Biochemist: A tryptophan in a loop, right beside a cysteine, stands out at this site on the NifU C-terminal domain-containing protein from Desulfurococcaceae.
The target sequence is MALNLKELVSKAVEIYNSRRAPEAVAEVIEVKEDEVVVKFSGSFCMWCGVYDWVEDFKYVLEEVGVKSDLKEYIEPEDPQTTVRYGVFKIQSLY
Our 93-residue minibinder starts as DESERRYELRRMLNSILAISLINGGVSEEDIRNFVKRLIKKFGKKMVLRMVRRLYYRVKYGSESVLAKQNPEIYKQFLKLLRELLKAVEEYKQ

Structural biologist: That is target Trp47. The structures and binding effects here may be plausible, but all are computed, not measured.

Biochemist: Imagine the binder differing only by p.Tyr7Trp. How would its affinity compare?

Structural biologist: Lower, by prediction. Binder Tyr7, in helix 1, lies against target Arg20 and Trp53 and hydrogen-bonds to Glu23. Tryptophan bonds to target Asp56 instead, while binder Arg6 loses a backbone hydrogen bond. The larger ring may unsettle its neighbours.

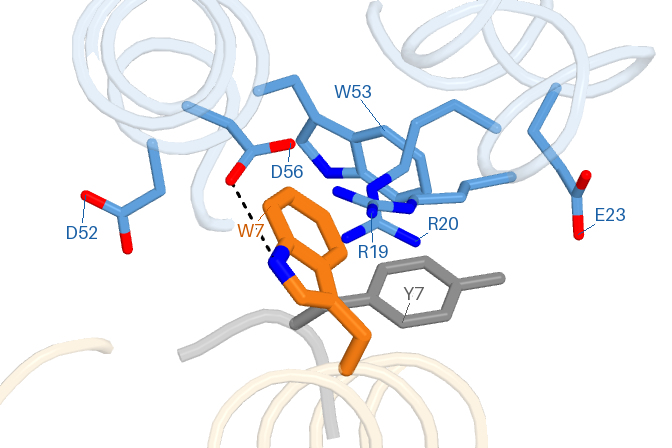
Position 7 in p.Tyr7Trp, with the old side chain gray, the new orange, and target residues including Arg20, Glu23 and Asp56 blue. Dashes in these pictures mark polar contacts in a single prediction; the description keeps to bonds found in a majority of the models.

Biochemist: Is p.Arg53Glu + p.Arg57His predicted to be an improvement?

Structural biologist: No, a step backward. In helix 3, Arg53 forms salt bridges with target Asp52 and Glu55; glutamate puts like charge beside Asp52. His57 still touches target Tyr51, so I suspect the charge reversal, though it isn't isolated.

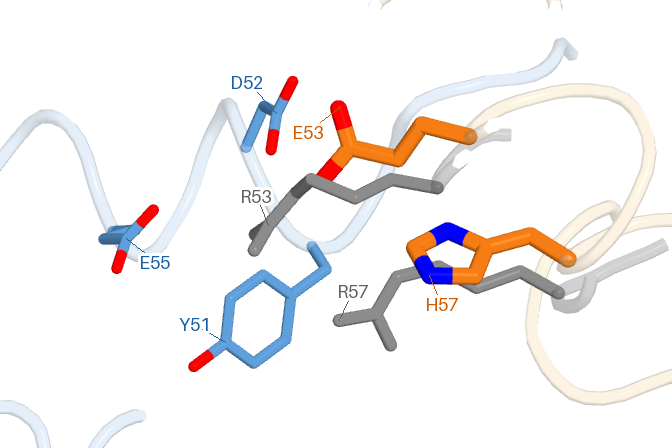
The p.Arg53Glu + p.Arg57His replacements near target Tyr51, Asp52 and Glu55.

Biochemist: Does p.Leu54Ile improve affinity?

Structural biologist: Yes, predicted affinity improves, making this the running best. Leucine in helix 3 touches target Cys48, and isoleucine reaches Gly49 too. Branching nearer the backbone may fit this loop more closely.

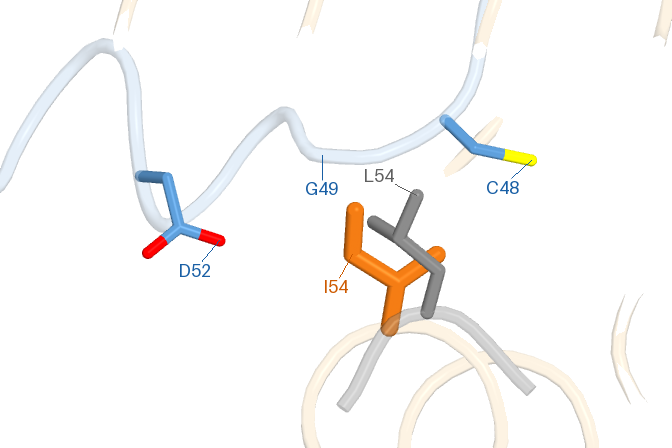
The p.Leu54Ile replacement beside target Cys48 and Gly49.

Biochemist: Suppose we introduce p.Ser3Tyr + p.Arg57Trp + p.Glu63Tyr. What happens?

Structural biologist: Binding is expected to weaken greatly. Tyr3 spreads across the target's helices and Trp57 keeps target Tyr51. But binder Glu63, in a loop, loses its hydrogen bonds to the backbone of target Val50 and Tyr51, and binder Glu4 loses a salt bridge. Added bulk apparently cannot repay those losses.

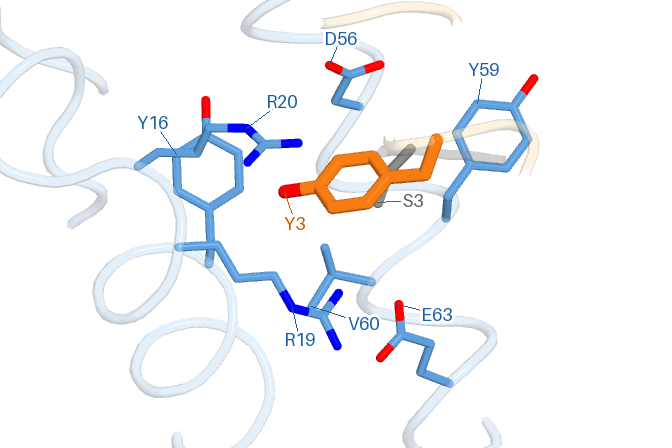
The p.Ser3Tyr replacement among target Arg19, Arg20, Asp56 and Tyr59.

Biochemist: How would a version with only p.Glu63Ala compare?

Structural biologist: Its computed affinity is lower. Alanine merely grazes target Arg84 and cannot reach the Val50 and Tyr51 backbone. This round isolates the binder's glutamate, suggesting that its carboxylate is a useful anchor.

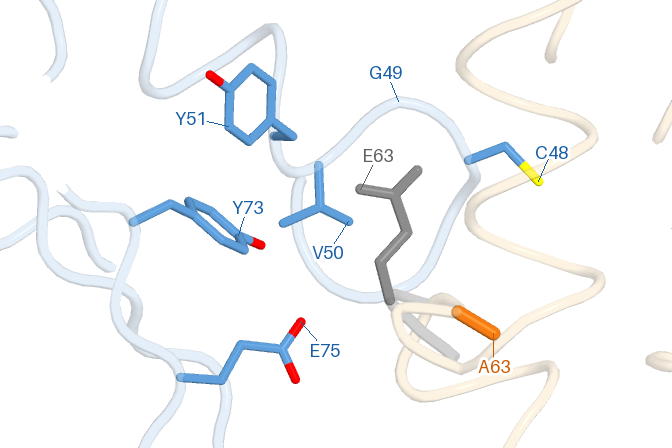
The p.Glu63Ala replacement near target Gly49, Val50 and Tyr51.

Biochemist: Is p.Arg6Leu + p.Tyr7Asp an improvement on the running best?

Structural biologist: No, a large predicted step backward, and the binder cannot be placed reliably. Arg6 bridged target Asp52, Glu55 and Asp56, while Tyr7 covered Trp53. Removing a positive charge and adding a negative one plausibly suits that acidic helix poorly.

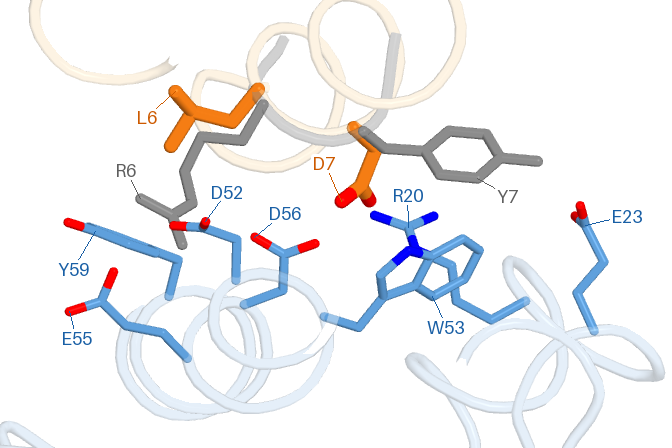
The p.Arg6Leu + p.Tyr7Asp variant laid onto the earlier design's pose, near target Asp52, Trp53, Glu55 and Asp56.

Biochemist: Does affinity improve with p.Arg53Glu + p.Phe77Tyr?

Structural biologist: No, modelled affinity drops sharply. Glu53 again faces target Asp52. In helix 5, Phe77 rests on target Trp47 and Cys48, whereas tyrosine keeps only Cys48, and binder Leu21 also leaves Trp47. The hydroxyl may disturb this hydrophobic cluster, adding to the repulsion.

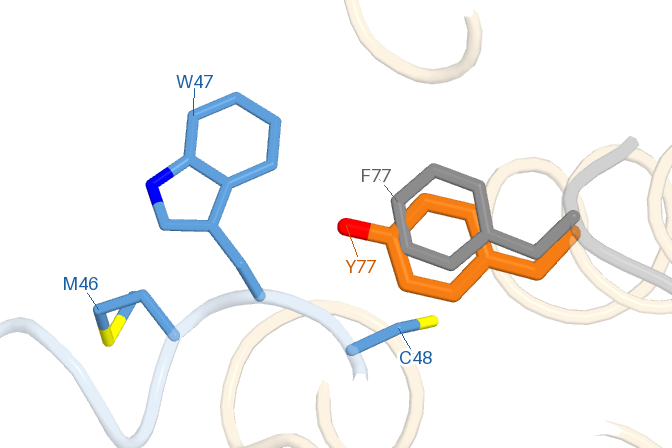
The p.Phe77Tyr replacement beside target Met46, Trp47 and Cys48.

Biochemist: What would p.Glu4Gln + p.Tyr7Trp + p.Arg57His do to binding?

Structural biologist: Probably weaken it, the prediction says. Neutral Gln4 in helix 1 gives up salt bridges to target Arg19 and Arg20, and Trp7 again lacks the bond to target Glu23. His57 stays on target Tyr51. Either polar loss could contribute.

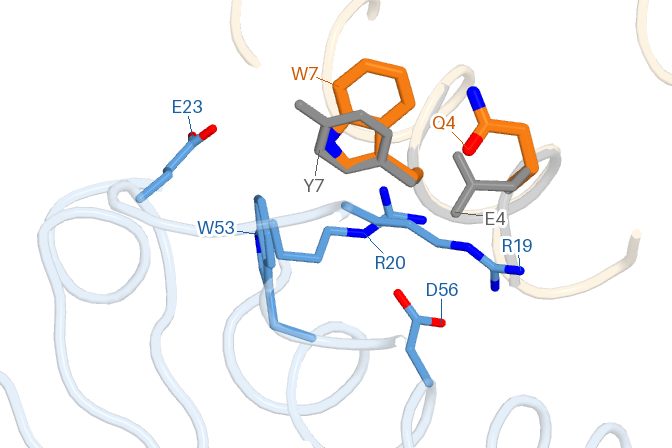
The p.Glu4Gln + p.Tyr7Trp replacements near target Arg19, Arg20, Glu23 and Trp53.

Biochemist: Picture the running best with p.Val65Leu + p.Lys68Arg. How does affinity compare?

Structural biologist: It is predicted to be higher, and both helix 4 replacements carry forward. Leu65 keeps valine's backbone bond to target Cys45 and extends to Gln80 and Thr82. Arg68 preserves lysine's salt bridge with target Glu75. Leucine's reach could explain the gain, but neither is tested alone.

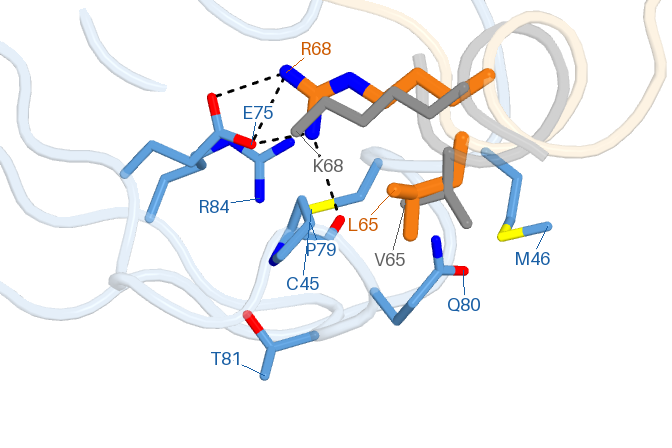
The p.Val65Leu + p.Lys68Arg replacements near target Cys45, Met46, Glu75 and Gln80.

Biochemist: Is p.Arg57Glu predicted to do better?

Structural biologist: No, worse. Arginine lies against target Tyr51 and Tyr73. Glutamate leaves both rings and, despite bonding to the target's Gly49 backbone, brings negative charge near Asp52. Lost packing and repulsion probably both count.

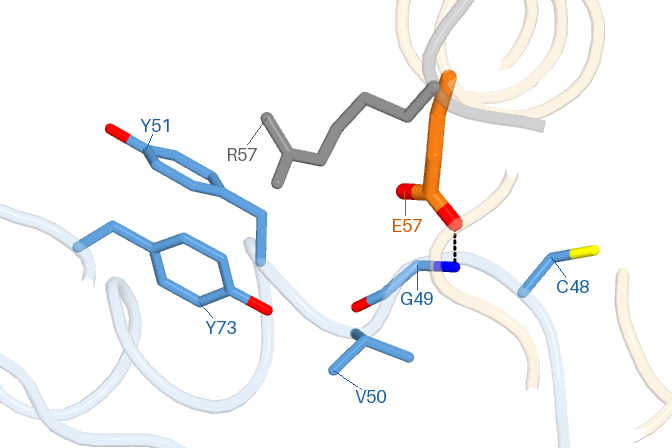
The p.Arg57Glu replacement near target Gly49, Tyr51 and Tyr73.

Biochemist: Does p.Asn14Met + p.Arg53Leu + p.Leu66Tyr raise affinity?

Structural biologist: No, computed affinity falls steeply, with no trustworthy bound arrangement. Asn14 in helix 1 bonded to the target's Cys48 backbone, Arg53 paired with the acidic helix, and Leu66 in helix 4 nestled against target Met46 and Trp47. With all three altered, the cause is unresolved.

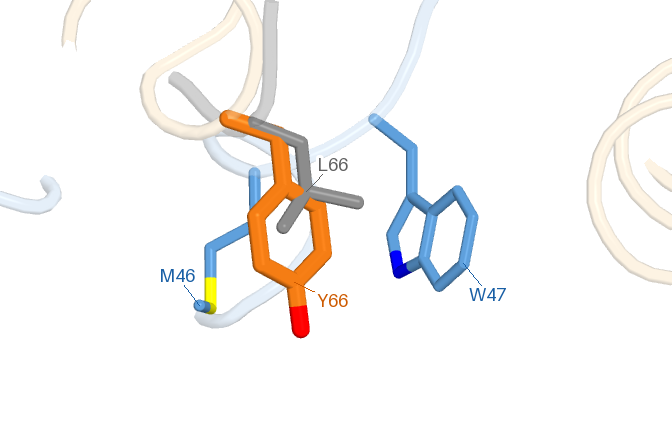
The p.Leu66Tyr replacement beside target Met46 and Trp47.

Biochemist: Suppose we make p.Glu2Arg + p.Ser3Arg + p.Arg11Asn in helix 1?

Structural biologist: Binding is expected to weaken. Arg2 still touches target Tyr59, and position 11 has no steady contact either way. Arg3 gains a salt bridge with target Glu63, but loses serine's backbone bond to target Arg20 and puts positive charge near it and Arg19, which may outweigh the gain.

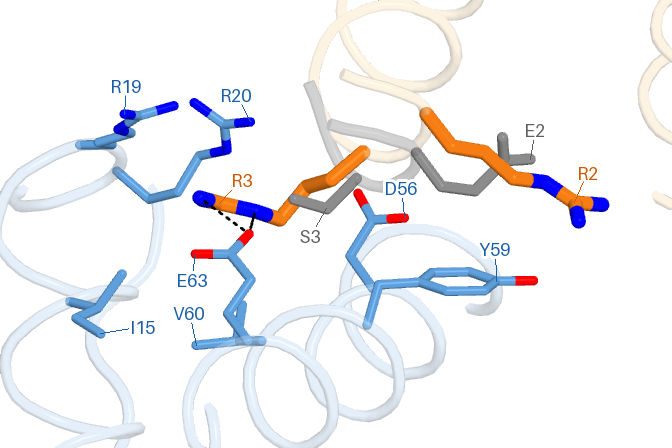
The p.Glu2Arg + p.Ser3Arg replacements near target Arg19, Arg20, Tyr59 and Glu63.

Biochemist: How would a binder with p.Glu63Thr + p.Leu65Met + p.Arg68Ala compare?

Structural biologist: Far lower in predicted affinity. Met65 keeps leucine's contacts, but Thr63 loses the bonds to the target backbone from Gly49 to Tyr51, and Ala68 loses the bridge to target Glu75. Shortening two polar anchors is the likely cost.

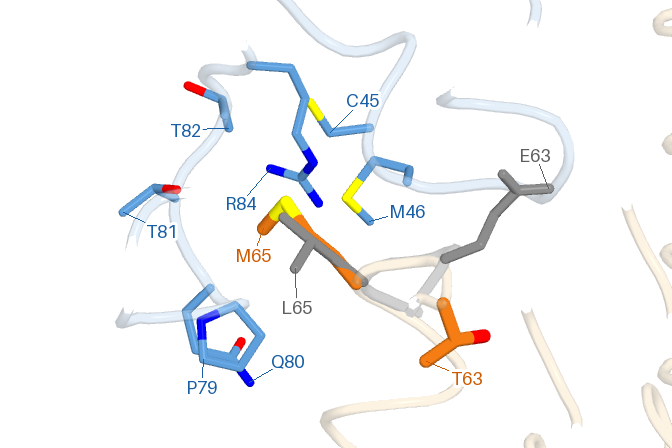
The p.Glu63Thr + p.Leu65Met replacements near target Cys45, Met46, Gln80 and Arg84.

Biochemist: Would p.Ile54Asn + p.Arg57Lys + p.Leu81Asn be an improvement?

Structural biologist: No, the prediction is roughly equal, so the running best stays. Asn54 exchanges packing for a hydrogen bond to the target's Gly49 backbone. Lys57 keeps target Tyr51 but loses Tyr73, which binder Glu63 picks up. Position 81, in helix 5, only skims target Cys48 either way. These trades may cancel.

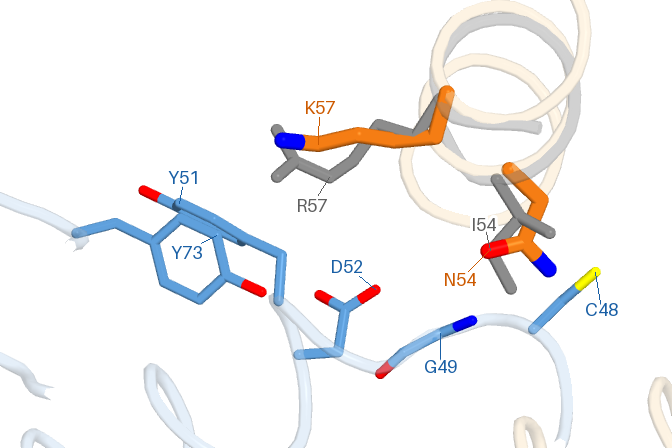
The p.Ile54Asn + p.Arg57Lys replacements near target Cys48, Gly49, Tyr51 and Tyr73.

Biochemist: Does p.Asp1Ser + p.Ser3Ala + p.Ser64Gly improve affinity?

Structural biologist: Yes, modelled affinity improves, and all three carry forward. At the binder's tip, Ser1 hydrogen-bonds to target Glu63, an awkward partner for aspartate. Ala3 retains the backbone bond to target Arg20. In the loop, Gly64 trades serine's bond to target Met46 for a backbone bond with Trp47, and binder Leu65 gains one with Met46. Charge relief and a closer backbone fit may both help.

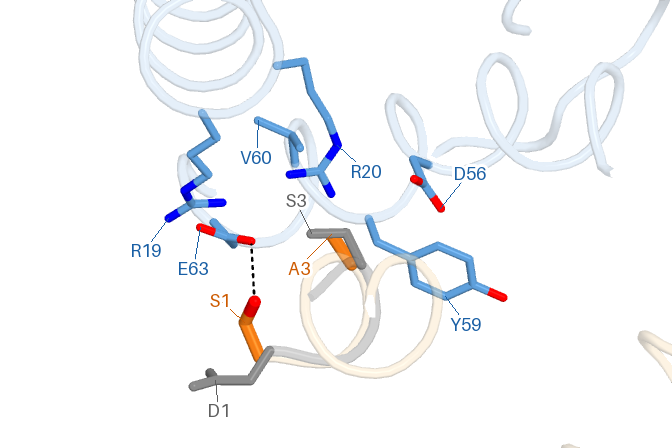
The p.Asp1Ser + p.Ser3Ala replacements near target Arg20, Asp56 and Glu63.

Biochemist: And if we introduce p.Arg11Lys + p.Asn14Tyr + p.Glu90Lys?

Structural biologist: Binding is predicted to improve, so these are kept. Lys11 forms a salt bridge with target Glu23 where arginine had no steady partner. Tyr14 retains asparagine's contacts with target Trp47 and Cys48 and adds a hydrogen bond to Trp53. Position 90, in helix 5, stays clear of the target. The new polar links are plausible contributors, though neither is isolated.

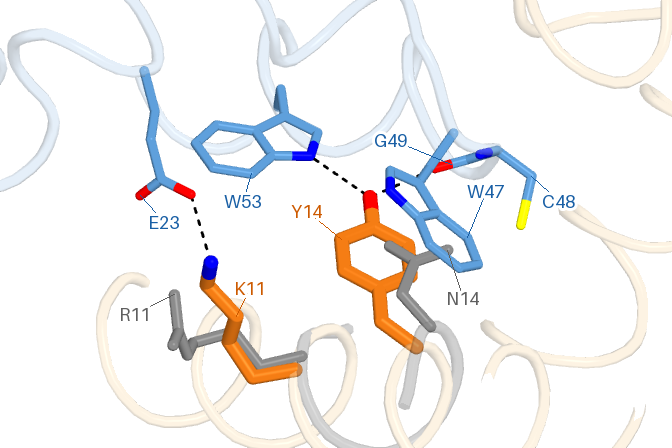
The p.Arg11Lys + p.Asn14Tyr replacements near target Glu23, Trp47, Cys48 and Trp53.

Biochemist: Which design is best overall?

Structural biologist: That one, combining rounds 3, 9, 15 and 16. It is predicted to bind far better than the start, with a confidently modelled interface.
Its sequence is SEAERRYELRKMLYSILAISLINGGVSEEDIRNFVKRLIKKFGKKMVLRMVRRIYYRVKYGSEGLLARQNPEIYKQFLKLLRELLKAVEKYKQ

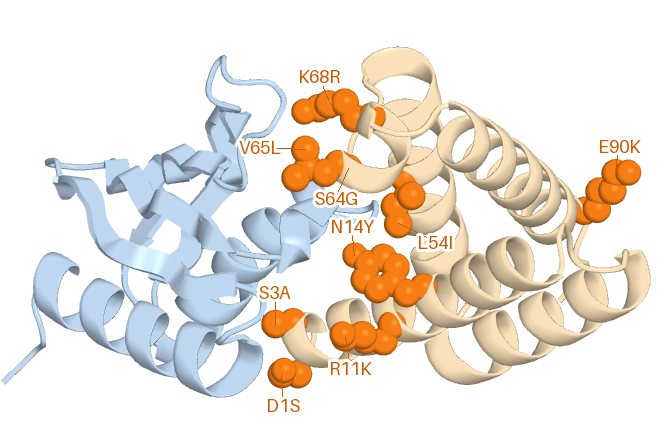
The whole final complex, target pale blue and binder pale orange, with side chains that differ from the start as orange spheres.

Biochemist: So what does this target want?

Structural biologist: The predictions favor hydrophobic cover for the target loop from Cys45 to Gly49, supplied by binder Tyr14, Ile54, Leu65, Leu66 and Phe77, with backbone hydrogen bonds from 65 and 66. They favor binder arginines at 6, 10 and 53 facing the acidic target helix around Asp52, and a long positive side chain at 57 against target Tyr51.

Binder Glu63 and Tyr7 have the most direct support for their polar roles, bonding to the target backbone and to Glu23 respectively. The best design also pairs binder Glu4 with target Arg19 and Arg20, Lys11 with target Glu23, and Arg68 with target Glu75, and keeps positions 1, 3 and 64 small and neutral.

The predictions argue against glutamate at binder 53 or 57, tryptophan at 7 and short side chains at 63. Bulk at 3 and tyrosine at 77 also look unfavorable, though they appear only alongside other replacements.